Editing an antibody against a ribonuclease P protein subunit

The starting design was an antibody Fv set against a ribonuclease P protein subunit from Candidatus Parvarchaeota. Every structure here is a model, and every verdict on binding is a prediction drawn from it.

Target: MLIGKEVYIVDLNMKGKVVDETKNTLLLETEKGRKKVIKAGRKIIIYLNGKEIRIRGDELNLRPWEYAIR

Starting design: VH: EVQLVESGGGLVQPGGSLRLSCAASGFDIEYNFIHWVRQAPGKGLEWVAATLPVLGMITYADSVKGRFTISADTSKNTAYLQMNSLRAEDTAVYYCARRNLLIFGGLDYWGQGTLVTVSS VL: DIQMTQSPSSLSASVGDRVTITCRASQSIGIEVAWYQQKPGKAPKLLIYSASTLQSGVPSRFSGSRSGTDFTLTISSLQPEDFATYYCQQDYRRPTFGQGTKVEIK

This is the structural model for those sequences.
């Protein structure tokens, strides 16, 4: 679950905070407004606890039972 | 120094259970994917499961879903593979490996493996 | 799952030879391929990730390339220590490995 996390979408040069997430998409709050981004094919940097985590959008495109177990 | 050490392998009867451990040092498992990959004797590599503890992500190969459970104890810097309802085809050397989140791919460090034999 | 079809299954070559191993993905996977070397009784070792990026500490005689869904590992000048089995792996989705290529030194 990425809601509330700050991310950078490398190939779109887009930085924002995740305000919603589906299996296939992220909705980002950016300085230019809200943007929906399809996860597939993206290289994403997640800023978390002072660290930069490099994850592909395809790694985040999980079935609910594979992703949301918390 | 990055190191992964598997333990807990052994001989078990079909239908039995076994828990493997993957003790990590030199990095924090909370912020890395930990994968289990197995290799049956004389065969190729087969991916089994992965977890990224910081995001609560867990995935399984279809061949082990419902029978195996991957978990992590970040305070002990150790990942686990609980294997239930074991079958002869689960016989393999089980490796744990790290996907380093400072890059976008690859399993850059592997343990030396632990042998699981499922036999009557 | 995405199938990785690796060829050849084995080959023999002399020290100094150029060796080429190929993998074909069953669908488009971009550059999301890694290559591993495994010596008998040892764990696999990462050689290449992202199709062509050389892992730190890996000799420059190893290289990787992509053409569409075909991926190639090349050893430009085979050395005695390169006797091993080589695996490709896609990590575009749930990881899958090729069947392996055993390289034997003549």
């Amino acid at each position: 679950m990425l809601i509330g996390k700050e991310v950078y979408i490398v190939d779109l040069n887009m930085k924002g905070k995740v305000v919603d997430e589906t299996k296939n998409t992220l909705l980002l709050e950016t300085e230019k407004g809200r943007k929906k981004v399809i996860k597939a094919g993206r290289k994403i940097i997640i800023y978390l606890n002072g660290k930069e985590i490099r994850i592909r959008g395809d790694e985040l495109n999980l079935r609910p039972w594979e992703y949301a177990i918390r | 120094e990055v190191q992964l050490v598997e333990s807990g392998g052994g001989l078990v009867q079909p239908g039995g259970s076994l828990r493997l451990s993957c003790a990590a040092s030199g990095f924090d498992i909370e912020y890395n994917f930990i994968h289990w990959v197995r290799q049956a004797p004389g065969k190729g590599l087969e991916w089994v499961a992965a977890t990224l503890p910081v995001l609560g992500m867990i995935t399984y190969a279809d061949s082990v879903k419902g029978r195996f459970t991957i978990s992590a104890d970040t305070s002990k810097n150790t990942a686990y593979l609980q294997m239930n309802s074991l079958r002869a085809e689960d016989t393999a050397v089980y490796y744990c490996a790290r996907r380093n989140l400072l890059i976008f791919g690859g399993l850059d460090y592997w343990g030396q493996g632990t042998l699981v034999t499922v036999s009557s | 799952d995405i199938q990785m079809t690796q060829s050849p299954s084995s080959l023999s070559a002399s020290v100094g030879d150029r060796v080429t191993i190929t993998c074909r993905a069953s669908q488009s996977i971009g550059i999301e391929v890694a290559w591993y070397q495994q010596k008998p009784g040892k764990a696999p070792k990462l050689l290449i990730y992202s199709a062509s990026t050389l892992q730190s500490g890996v000799p420059s005689r190893f290289s990787g390339s992509r053409s569409g869904t075909d991926f190639t590992l090349t050893i430009s000048s085979l050395q005695p220590e390169d006797f091993a089995t080589y695996y490709c792996q896609q990590d575009y989705r749930r990881p899958t490995f090729g069947q392996g290529t055993k390289v034997e030194i003549k």

Numbering runs sequentially along each chain. Edits and residues marked VH or VL belong to the antibody, and all other residues to the target.

CDR-H3 lay along a target strand, with VH L101 hydrogen-bonded backbone to backbone with R54 and VH F104 resting against K43, I44, R54 and I55. CDR-H1 reached N49, K51 and E59, while CDR-H2 covered hydrophobic residues including L2, L48 and L62. Salt bridges joined VH R99 to E59, VL E32 and VL D91 to R56, and VL R93 to D58. Each candidate was built on and compared with the template, the best design up to that point.

1. VH Y31N, in CDR-H1, was predicted to bind more weakly. The tyrosine had hydrogen-bonded to N49 and leaned on N49 and K51. Asparagine only grazed K51, probably too short to span the gap.

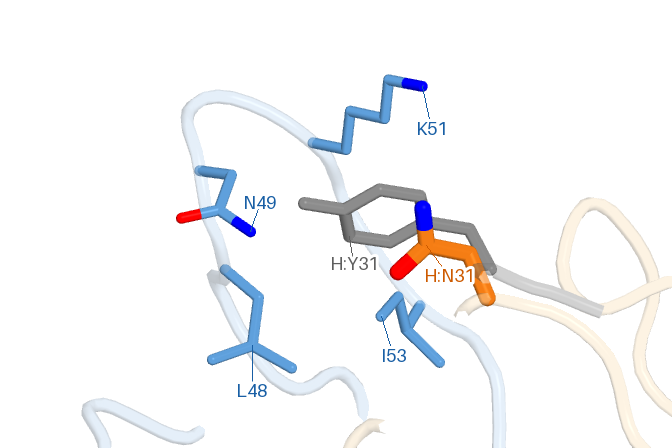
VH Y31N near target N49 and K51, with the old side chain gray, the new one orange and target residues blue. Throughout, dashed lines are the polar contacts of just the one model drawn; the text counts only contacts that most of the models share.

2. VH L102G, in CDR-H3, left predicted binding about the same, so the template stayed. Leucine had only brushed E52 and R54, and glycine still skimmed R54, suggesting that this side chain contributed little.

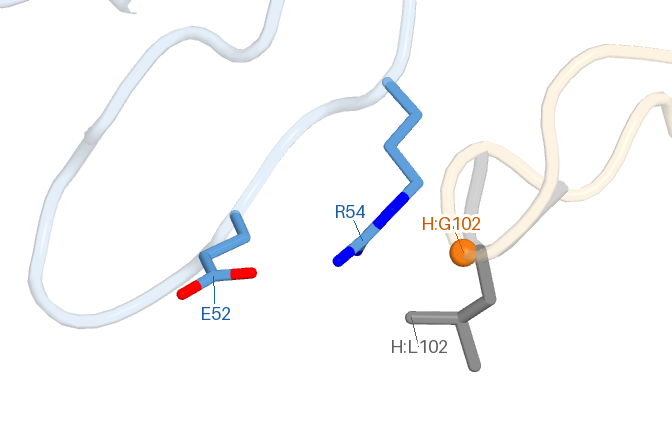
VH L102G beside target E52 and R54.

3. VH L102V with VH F104R gave a predicted loss. Valine made no lasting contact, and arginine gave up the phenylalanine's packing and its backbone hydrogen bond to R56. A positive charge seems ill-suited between K43 and R54, though neither edit was tested alone.

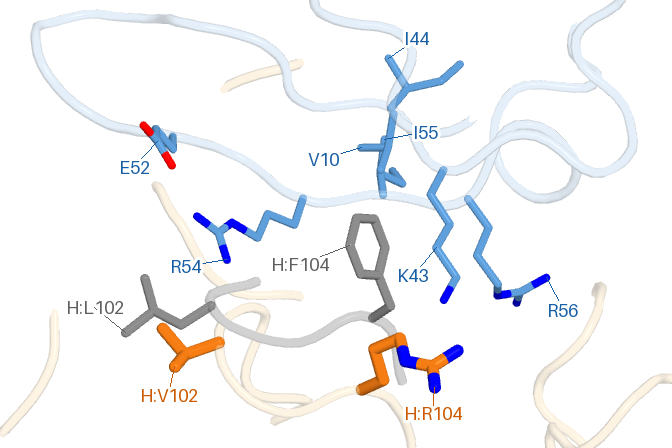
VH F104R and VH L102V with target K43, I44, R54, I55 and R56.

4. VH P53E with VH L102R ranked level with the template and was set aside. The glutamate, in CDR-H2, just reached R70, and the arginine just reached R54. CDR-H2 gained contacts with A68, but both new charges remained peripheral.

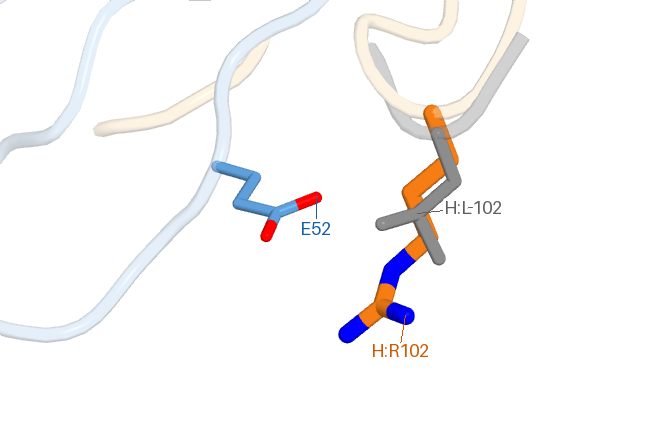
VH L102R near target E52.

5. The predicted effect of VH L101S was positive, and this candidate became the template. Serine kept the backbone hydrogen bond to R54 while giving up leucine's contact with I53. The contacts do not explain the gain, though a small side chain may let the loop settle more easily against the strand.

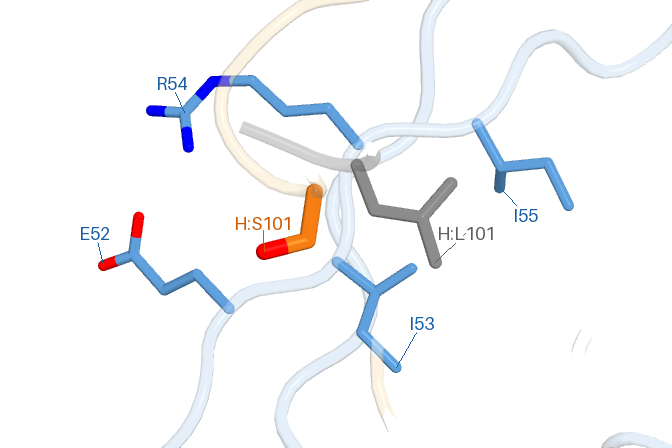
VH L101S along target I53, R54 and I55.

6. VH L55F, in CDR-H2, made no clear difference to predicted binding and was not kept. Leucine had touched L2, whereas phenylalanine also spread over M1, I46, L48 and I53. Meanwhile VH V54 left L48 and VH Y31 stopped leaning on N49, so the ring may have gained at its neighbours' expense.

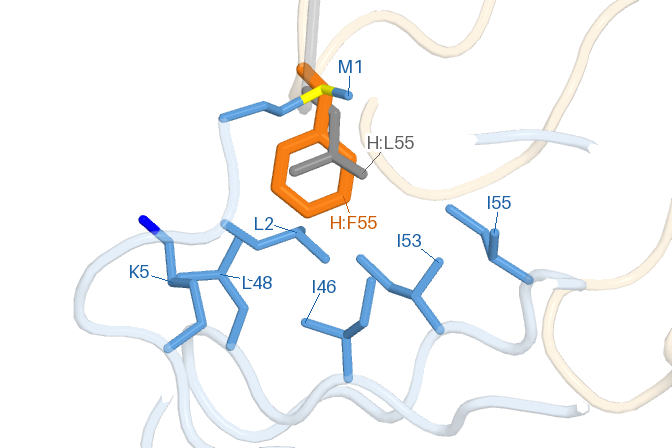
VH L55F among target M1, L2, I46, L48 and I53.

7. With VL E32D, in CDR-L1, the modelled interface held steady, as did the template. Glutamate had lain against R56 and formed a salt bridge with it. The shorter aspartate paired with K43 instead, apparently a fair exchange on this basic patch.

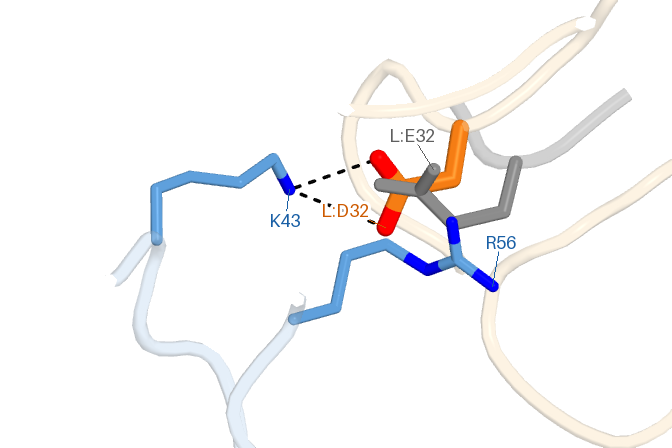
VL E32D with target K43 and R56.

8. VH S101Q with VH F104R ranked far lower. Glutamine lost the backbone bond to R54, while arginine surrendered the aromatic packing and brought its charge close to K43. Both candidates carrying VH F104R had now lost ground, which casts suspicion on it without isolating it.

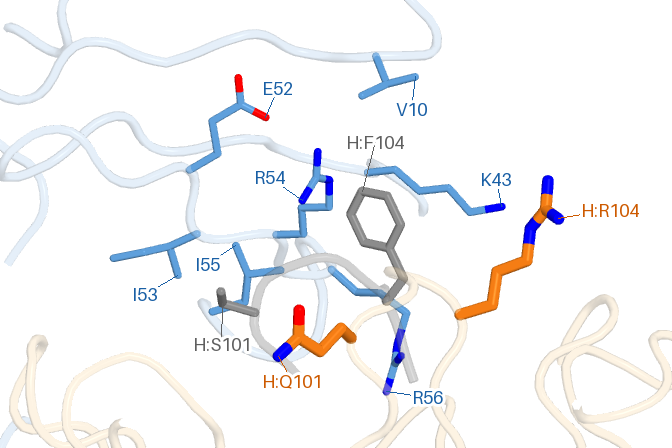
VH F104R and VH S101Q with target K43, R54, I55 and R56.

9. The modelled interface deteriorated sharply with VH Y31Q and VH G105K. Glutamine traded the N49 contacts for a hydrogen bond to K51 and contact with I53. Lysine, like the glycine it replaced in CDR-H3, hardly met R56, but VH F104 and VL D91 both lost their backbone bonds to that residue. Either edit could be responsible.

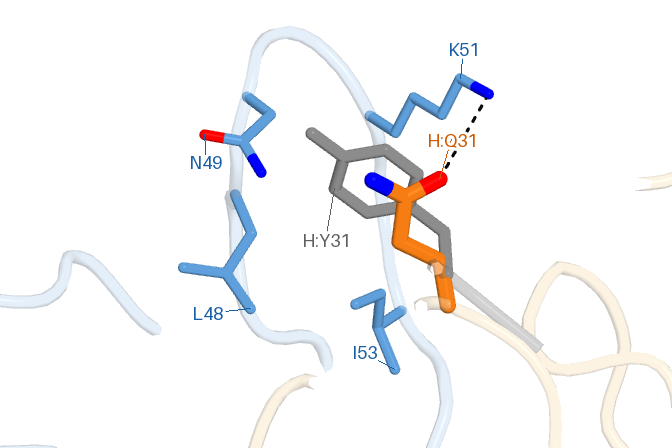
VH Y31Q near target N49, K51 and I53.

10. VH G56R, in CDR-H2, had a neutral predicted effect and was dropped. Arginine preserved glycine's backbone bond to A68 and added side-chain contact with A68 and R70. Extra contact at the end of the target chain seemed to be worth little.

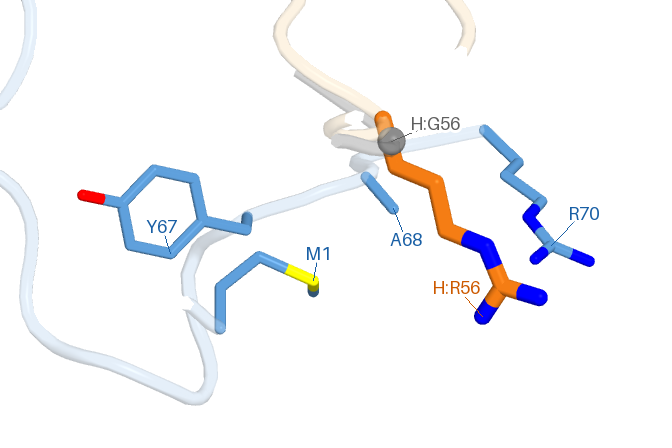
VH G56R beside target A68 and R70.

11. VH Y31W with VH F33Y, both in CDR-H1, produced a large predicted loss. Tryptophan covered L48, N49, K51 and I53 but lacked the hydrogen bond to N49. The new tyrosine stayed on I55 and bonded to E59. Elsewhere, VH V54 left L48 and VH F104 lost its bond to R56, so the bulkier pair may have shifted the other loops.

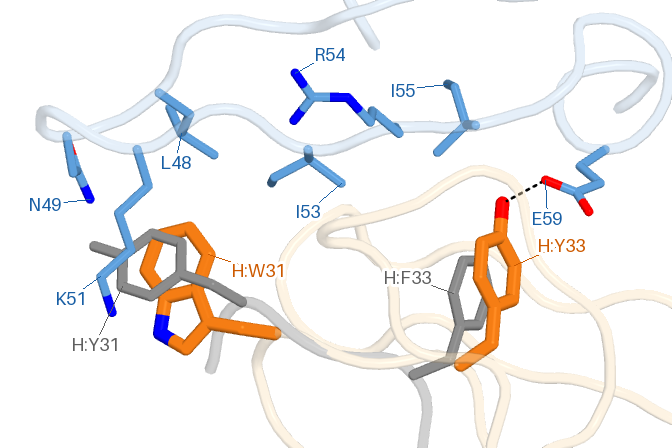
VH Y31W and VH F33Y with target L48, N49, K51, I53, I55 and E59.

12. VH R99I with VL R93V was predicted to bind about as well as the template, which remained. Isoleucine, in CDR-H3, lost the salt bridge to E59 and the bond to the R54 backbone, but also removed a positive charge near R56. Valine, in CDR-L3, settled against D58, which arginine had only skimmed in this template. That relief and new VH contacts with I53 may have offset the losses.

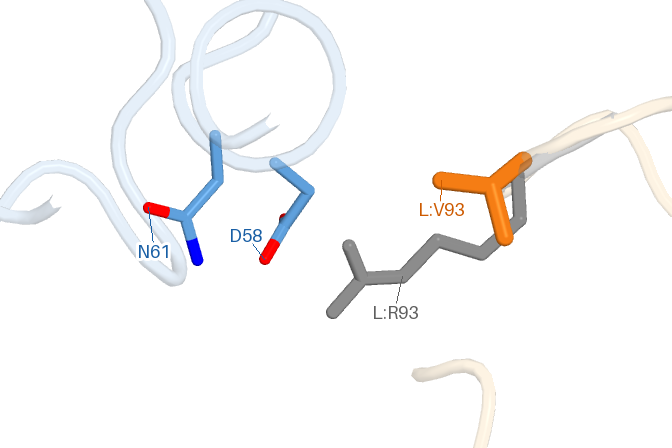
VL R93V near target D58 and N61.

13. VH G56D with VH L102G brought a predicted gain, and both edits joined VH L101S in the template. Aspartate lost the backbone bond to A68 and only brushed Y67, while glycine barely reached R54. Nearby, VH L55 picked up K5, VH M57 moved from Y67 to R63, and VH T59 met L62, hinting at a better-seated CDR-H2. VH L102G had been neutral on an earlier template, but VH G56D was never tried alone, so the credit stays shared.

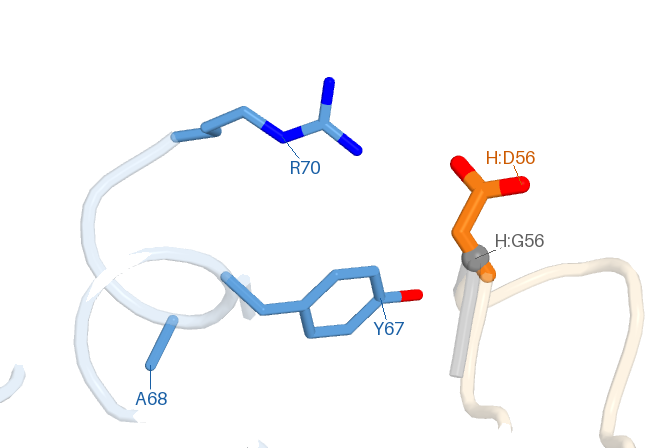
VH G56D near target Y67, A68 and R70.

14. VL Y92T with VL R93F, both in CDR-L3, yielded no predicted change and went no further. Both new residues rested on D58, but the tyrosine's hydrogen bonds to R56 and D58 and the arginine's salt bridge to D58 disappeared. Those polar links appeared replaceable, perhaps helped by new VH contacts with E59.

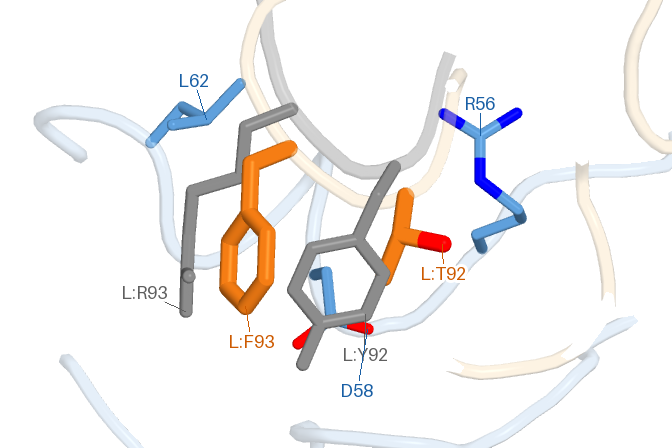
VL Y92T and VL R93F with target R56, D58 and L62.

15. VH F33H with VL R93F was predicted to bind much more weakly. Histidine still lay on I55. The new phenylalanine kept arginine's contact with L62 but lost the salt bridge to D58, and VH T59 slipped off L62. Since VL R93F had just been tolerated in another pairing, the histidine was the likelier cause.

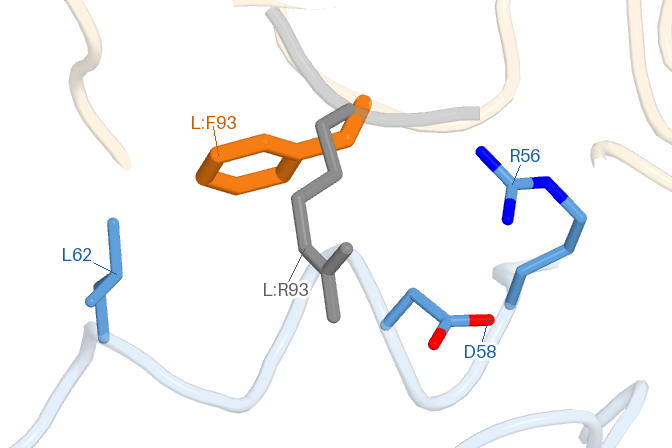
VL R93F near target D58 and L62.

16. VH L55F, tried on the current template, ranked lower. The ring kept L2, lost K5, reached I46, L48 and I53, and its backbone bonded to Y67. The neighbours again lost packing against L48 and N49, and this time VH T59 also left L62. An edit that had been neutral now carried a cost, possibly because it disturbed the reseated loop.

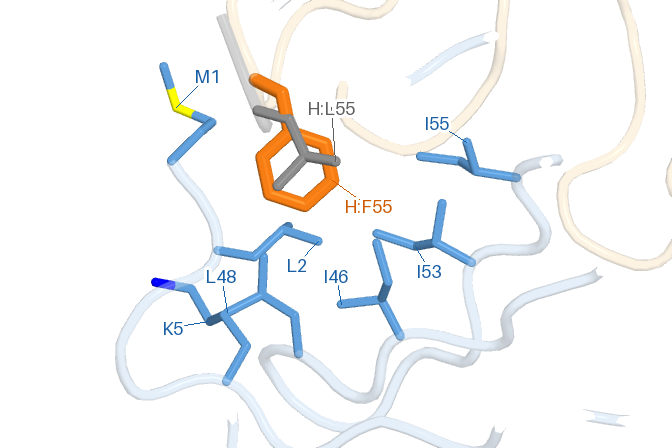
VH L55F among target L2, K5, I46, L48 and I53.

17. For VH F33H alone, the predicted effect was strongly negative, enough to account for the loss in candidate 15. Histidine touched I55 just as phenylalanine had, and VH R99 moved near the like-charged R56. These contacts hardly explain so large a drop, but a smaller, more polar ring plausibly makes a poorer partner for isoleucine.

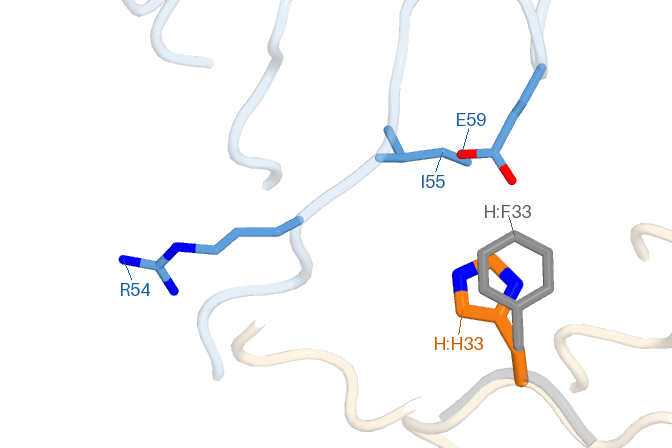
VH F33H with target R54, I55 and E59.

The best design was candidate 13, carrying VH G56D, VH L101S and VH L102G. It ranked far higher than the start, with a moderately confident predicted interface.

Final design: VH: EVQLVESGGGLVQPGGSLRLSCAASGFDIEYNFIHWVRQAPGKGLEWVAATLPVLDMITYADSVKGRFTISADTSKNTAYLQMNSLRAEDTAVYYCARRNSGIFGGLDYWGQGTLVTVSS VL: DIQMTQSPSSLSASVGDRVTITCRASQSIGIEVAWYQQKPGKAPKLLIYSASTLQSGVPSRFSGSRSGTDFTLTISSLQPEDFATYYCQQDYRRPTFGQGTKVEIK

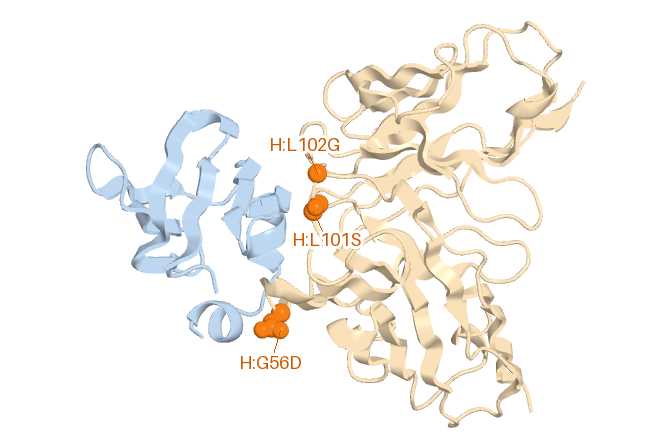
The final complex, with the target pale blue, the binder pale orange and side chains that differ from the start as orange spheres.

For this target, the predictions favor a binder built around the strand from I53 to R56. That means phenylalanine at VH 33 against I55, phenylalanine at VH 104 across the strand and its neighbours K43 and I44, and a small serine at VH 101 bonding to R54 through the backbone. They also favor tyrosine at VH 31 for N49, leucine at VH 55 for L2 and K5, and aspartate at VH 56 together with glycine at VH 102. Either acid suited VL 32, facing R56 or K43, while the salt bridges to D58 and E59 could be traded away in paired edits.

The clearest things to avoid are histidine at VH 33 and asparagine at VH 31. Arginine at VH 104 and lysine at VH 105, both beside basic target residues, are suspect, though they were tested only in pairs. Larger rings at VH 31, VH 33 and VH 55 added contacts without ever improving predicted binding.